The target is a carboxymuconolactone decarboxylase family protein from Catenovulum sediminis, possibly just one domain of it. The site is a largely helical surface, together with loop residues near the start of the chain.

Target sequence: MRQNFFSAQERATLAWTEALTKLTHDDNMDNLRTQMQRHFKDKQIVDITLAICNIDSWNRFVAGFGADVGSYQPGQYS

The binder is a 122-residue nanobody, numbered sequentially along its chain, and every edit is made to it.

Starting nanobody: QVQLQESGGGSVQAGGSLKLSCAASGRPFLILSLGWFRQAPGQDREFVATIDIAGTTDYADSVKGRFTISRDNAKNTGYLQMNSLKPEDTAVYYCAARVIRAGRLSVTPAYWGQGTQVTVSS

Here is the predicted structure of the unmutated complex.
Amino acid sequence: MRQNFFSAQERATLAWTEALTKLTHDDNMDNLRTQMQRHFKDKQIVDITLAICNIDSWNRFVAGFGADVGSYQPGQYS
Amino acid sequence: QVQLQESGGGSVQAGGSLKLSCAASGRPFLILSLGWFRQAPGQDREFVATIDIAGTTDYADSVKGRFTISRDNAKNTGYLQMNSLKPEDTAVYYCAARVIRAGRLSVTPAYWGQGTQVTVSS
């Protein structure tokens, strides 16, 4: 990595991630979405949001059921 | 945990081309930025190229116009197309990525691959 600092894009993505993960809604979601739109097209924002939801779903599954979730592979339980 | 695996290295004559791949796998993650670094024997590891989620790239001056970094977010894979290779490009090439991963909200220190050898003979 070349940068020692978070870029504006990385900061917007982290703020978006934190707000979607915490869901305490102290944040102004319209403002956070506007900051994402400075760096990303709508499809990219949807794709990033889906990735965040996947991370959060996995984290919640681990919290509820324990460490074995970490060995999951796509299709493993189908 | 996130694992990075480089592939596509090998030997080529000067003026030739190679395409490196870096496949990321593991617990759910989002790659914020992906980069390539290289290390020749007796030298420090050197920045080659980086690409962020939006597709913004940066290159070391020594490779501009010859190398192209790209990424496929759906496959969690990055690429380095290396054209017009020179003997001074000979090095072990490392992939690195900064991610948001399962288990933490914050960005972790960069994950690194094991490296792939590129050898350019004159």

All structures and outcomes here are computed, and real binding may differ. Each design is compared with the template, the best design so far.

In CDR1, the binder's Leu32 rests against target Glu10 and Thr13. Would swapping the template for the L32S design improve predicted binding? No, it is a setback. No reliable pose emerges, perhaps because small, polar serine cannot cover the helix as leucine does.

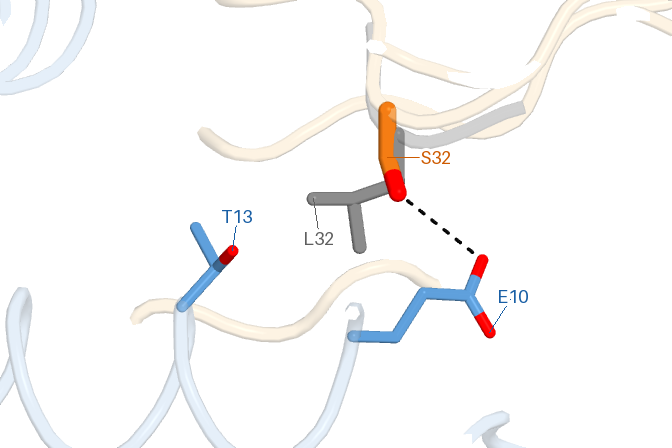
L32S beside target Glu10 and Thr13, with the old side chain gray, the new one orange and target residues blue. Each close-up shows one of several predicted models, with close polar atoms joined by dashes; the text follows the consensus of the predictions, so the two can differ.

Is L30W + R101M worth making, given that Leu30 in CDR1 contacts target Ala51 and Arg101 in CDR3 grazes target Ile55? Probably not; binding is predicted to fall. The design has no dependable pose. Tryptophan may be too bulky here, but its effect cannot be separated from the loss of arginine.

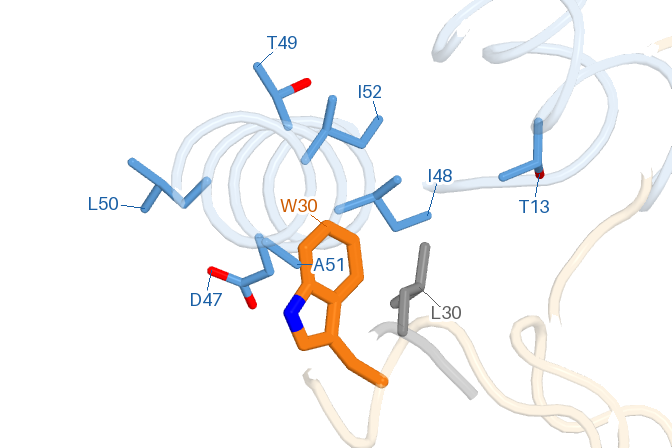
L30W, overlaid on the template's pose, near target Thr13 and the stretch from Asp47 to Ile52.

Asp58 in CDR2 has no stable contact with the target. Does D58E do anything to predicted binding? Not really, it is neutral. Glutamate keeps the negative charge and finds no lasting partner either.

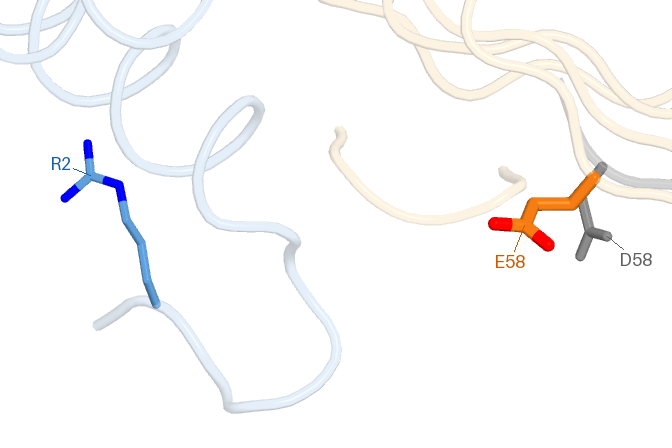
D58E with target Arg2.

Ala110 in CDR3 also lacks a stable contact. Would the A110Q design improve on the template? Yes, a large improvement is predicted, and it becomes the template. Gln110 only brushes target Gln3, but its neighbours shift. Binder Arg98 gains a hydrogen bond to the backbone of target Gln3, Arg101 takes over from Gly103 in making a backbone hydrogen bond to target Asn59, and Leu105 moves from target Thr21 to Leu14. Binder Ala102 leaves target Trp58. The benefit may come from this reseating of CDR3.

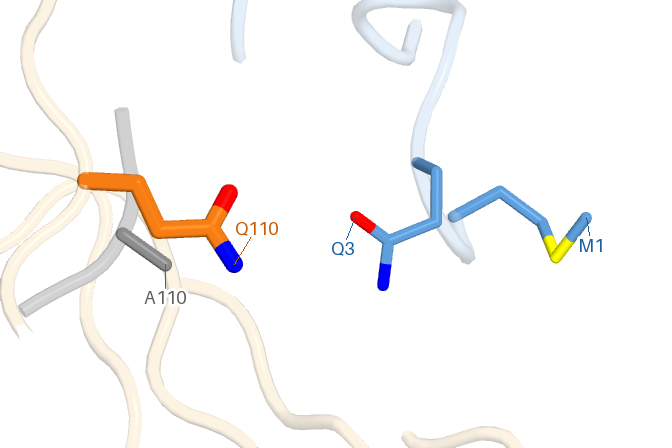
A110Q with target Met1 and Gln3.

Is R104N worthwhile, at a CDR3 position with no persistent target contact? Probably not; binding is predicted to fall sharply. No trustworthy pose results, and the contacts do not explain why.

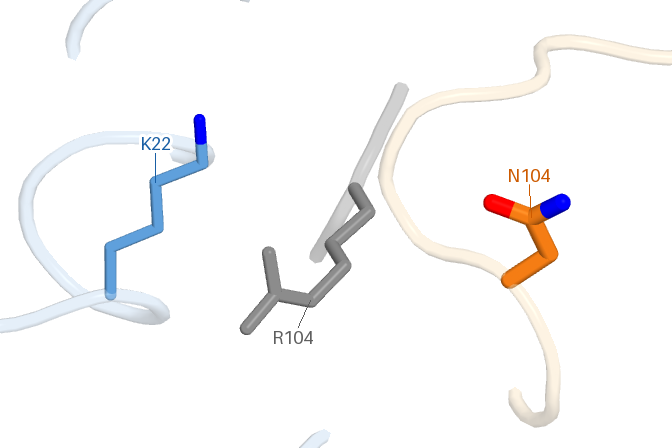
R104N, overlaid on the template's pose, with target Lys22.

Ala54 in CDR2 sits against target Phe40, and Leu105 in CDR3 against target Leu14. Does A54L + L105T affect predicted binding? Yes, it weakens it greatly. The model cannot place the binder with confidence. Leucine may crowd position 54, threonine may cover the target less well, or both.

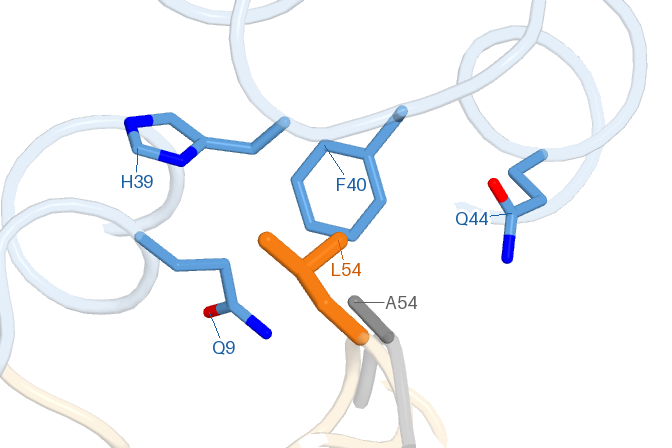
A54L, overlaid on the template's pose, with target Gln9, His39, Phe40 and Gln44.

Ile53 in CDR2 lies against target Phe40 and Ile48, while Arg104 has no steady partner. Would I53L + R104N improve predicted binding? Yes, an improvement, and both edits enter the template. Leu53 keeps the same partners and Asn104 has none. In CDR3, Ala102 returns to target Trp58, the bond to target Asn59 passes back from Arg101 to Gly103, and Leu105 trades target Leu14 for Ile55. Since R104N alone fares badly, leucine is the likelier contributor, though the edits may depend on each other.

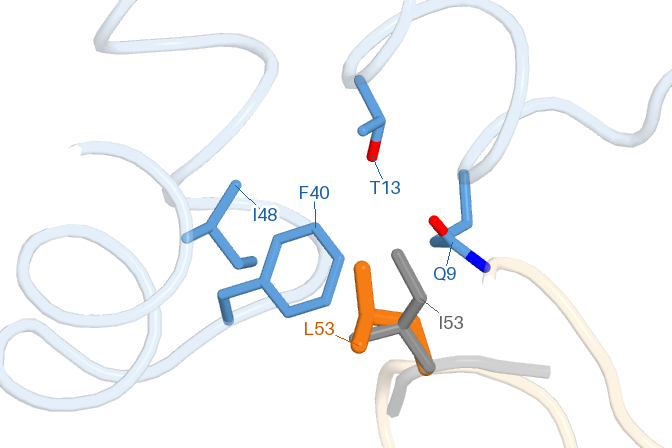
I53L with target Gln9, Thr13, Phe40 and Ile48.

Is A54G worth making, where the binder's alanine meets target Phe40? Not for binding; no real change is expected. Gly54 only skims target Gln9 and Phe40, and binder Thr108 loses contact with target Leu14. Alanine's methyl group seems to contribute little.

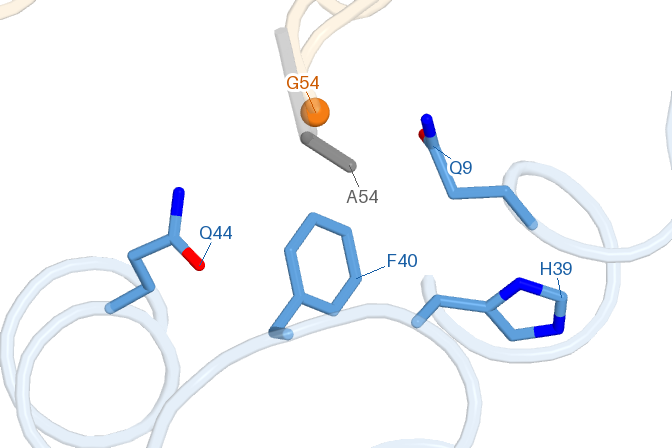
A54G with target Gln9, His39, Phe40 and Gln44.

Does L53Q alter predicted binding, with the binder's leucine nestled against target Phe40 and Ile48? Yes, it weakens it greatly. Gln53 reaches the same residues, and binder Leu32 even adds a contact with target Leu14. The likely cost is putting a polar amide against a hydrophobic patch that cannot satisfy its hydrogen bonds.

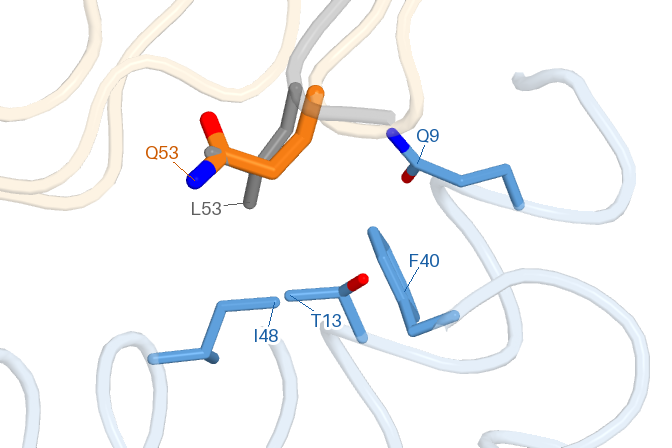
L53Q with target Gln9, Thr13, Phe40 and Ile48.

Binder Leu32 now contacts target Thr13, and Ile100 in CDR3 covers target Leu14 and Thr17. Would the L32F + I100Q design be an upgrade? No, a large setback is predicted. It yields no reliable pose. A bigger ring and a new polar group could each disturb packing on this helix, and neither can be singled out.

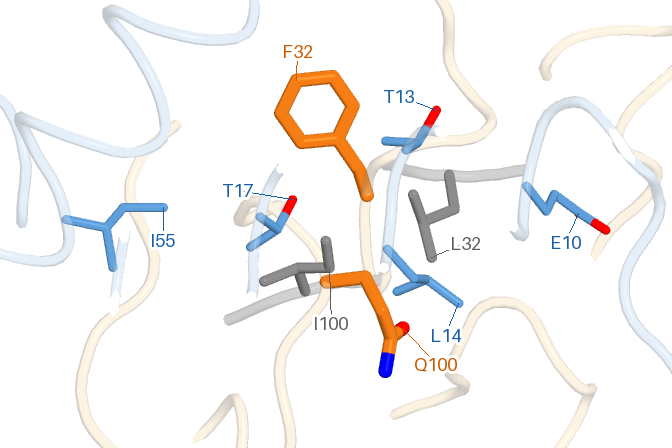
L32F + I100Q with target Glu10, Thr13, Leu14, Thr17 and Ile55.

In the current template, binder Asp58 forms a salt bridge with target Arg2. Is D58Y worth it? Probably not; binding is predicted to fall. Tyr58 makes no lasting contact, and framework Phe47 also loses target Arg2, although binder Asp52 gains a contact with target Gln9. Removing the negative charge plausibly releases the arginine, which fits the earlier tolerance of glutamate.

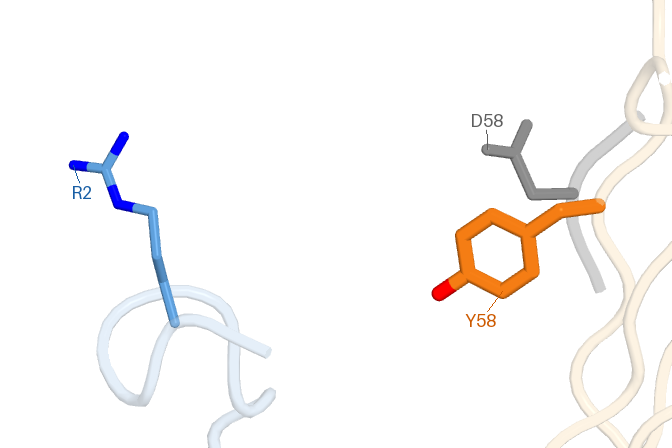
D58Y with target Arg2.

In CDR1, Phe29 grazes target Ile55 and Ser33 touches target Met1. Does F29M + S33I change predicted binding? Yes, it weakens it greatly. Both new residues keep those contacts. Binder Asp52 meets target Gln9, Ala54 gains a backbone hydrogen bond to target Gln44, and Leu105 loses target Thr17. These shifts do not account for so large a drop, or show which edit causes it.

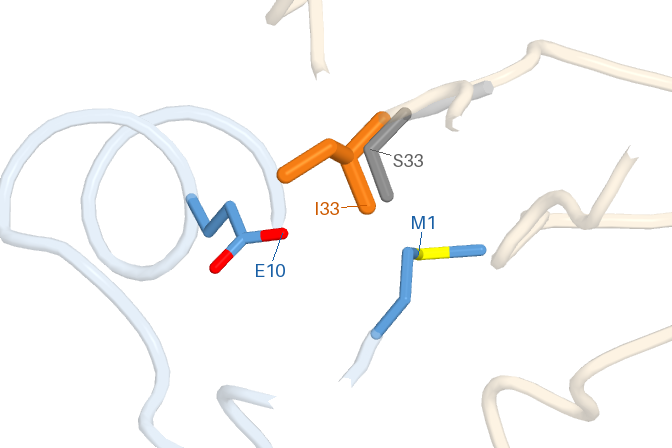
S33I with target Met1 and Glu10.

Ala102 in CDR3 leans on target Trp58. Would swapping in the A102N design improve predicted binding? Yes, an improvement, and it becomes the template. Asn102 only brushes target Ile55 and Asn59. Elsewhere, binder Leu32 gains target Leu14, Ser33 hydrogen-bonds to target Glu10, and Tyr59 makes a backbone hydrogen bond to target Arg2. Binder Leu30, Gly103 and Leu105 let go of target Ala51, Asn59 and Ile55, respectively. The gain may reflect closer seating against the early part of the target chain.

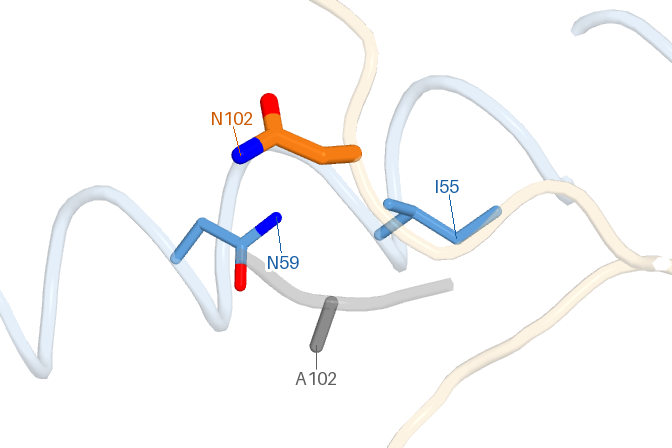
A102N with target Ile55 and Asn59, the old binder overlaid on the new pose.

Binder Leu53 still rests on target Phe40 and Ile48. Is L53I, restoring the starting residue, worthwhile? Probably not; binding is predicted to fall sharply. No dependable pose is found. Isoleucine is similarly hydrophobic but branches closer to the backbone, so shape appears to matter, at least in this template.

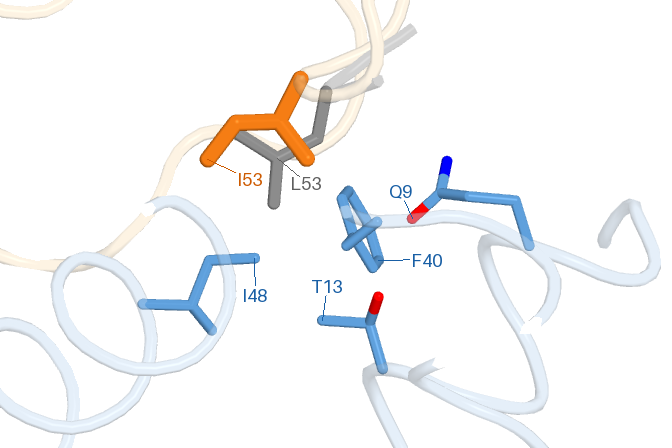
L53I, overlaid on the template's pose, with target Gln9, Thr13, Phe40 and Ile48.

Thr108 in CDR3 contacts target Phe6 and Leu14. Does T108I do anything to predicted binding? Not really, it is neutral. Ile108 keeps both partners, but binder Ser33 loses its bond to target Glu10, Ile100 leaves target Thr17, and Gln110 leaves target Met1. Any benefit from the greasier side chain may be offset by these losses.

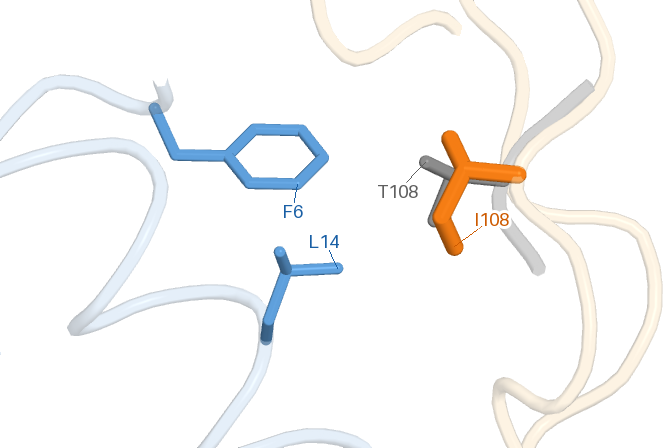
T108I with target Phe6 and Leu14.

Would A54R, replacing the binder alanine beside target Phe40, improve on the template? No, a large setback is predicted. Arg54 lies against target His39 and Phe40 and hydrogen-bonds to the His39 backbone, yet these contacts do not bring a gain. A long, charged side chain may fit poorly here, consistent with the tolerance of glycine and the poor showing of the design containing A54L.

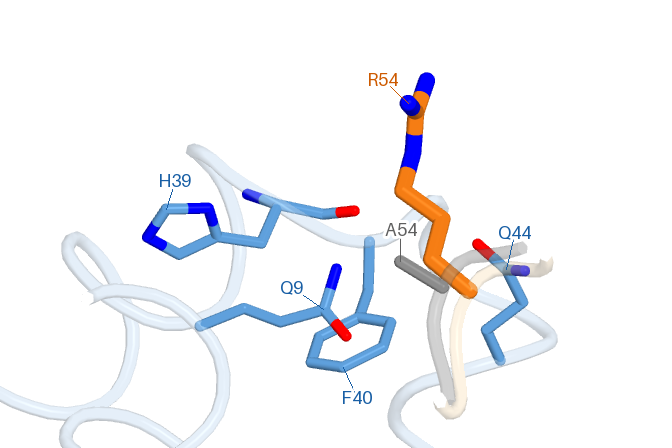
A54R with target Gln9, His39, Phe40 and Gln44.

The best design overall carries I53L + A102N + R104N + A110Q. It is predicted to bind far better than the starting nanobody, with moderate confidence in the modelled interface.

Final nanobody: QVQLQESGGGSVQAGGSLKLSCAASGRPFLILSLGWFRQAPGQDREFVATIDLAGTTDYADSVKGRFTISRDNAKNTGYLQMNSLKPEDTAVYYCAARVIRNGNLSVTPQYWGQGTQVTVSS

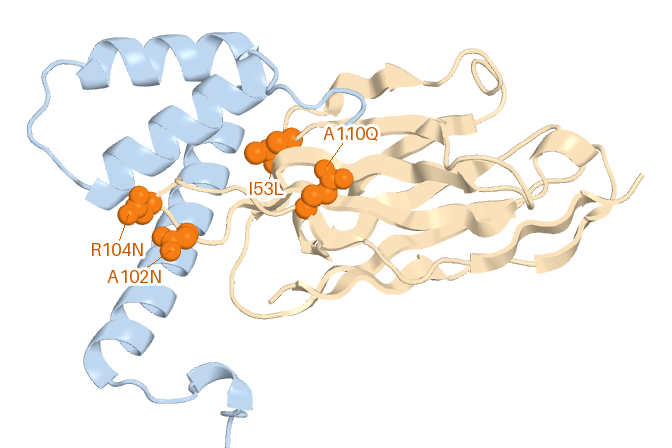
The final complex, with the target pale blue, the binder pale orange and side chains that differ from the start as orange spheres.

For this target, the predictions favor well-fitted hydrophobic side chains on the helices, supported by polar contacts near the start of the chain. The clearest preference is binder Leu53 on target Phe40 and Ile48, next to a small alanine or glycine at 54. Binder Leu32 and Ile100 cover target Thr13, Leu14 and Thr17, and either threonine or isoleucine at 108 serves against target Phe6 and Leu14. Binder Arg27 and Pro28 contact target Trp58, and Arg98 pairs with target Glu10, though no edit tests these three.

The predictions also favor an acidic residue at binder position 58, facing target Arg2, along with Gln110 and Asn102, which seem to help indirectly. They argue against serine at 32, glutamine or a return to isoleucine at 53, arginine at 54, tyrosine at 58, and R104N without Leu53.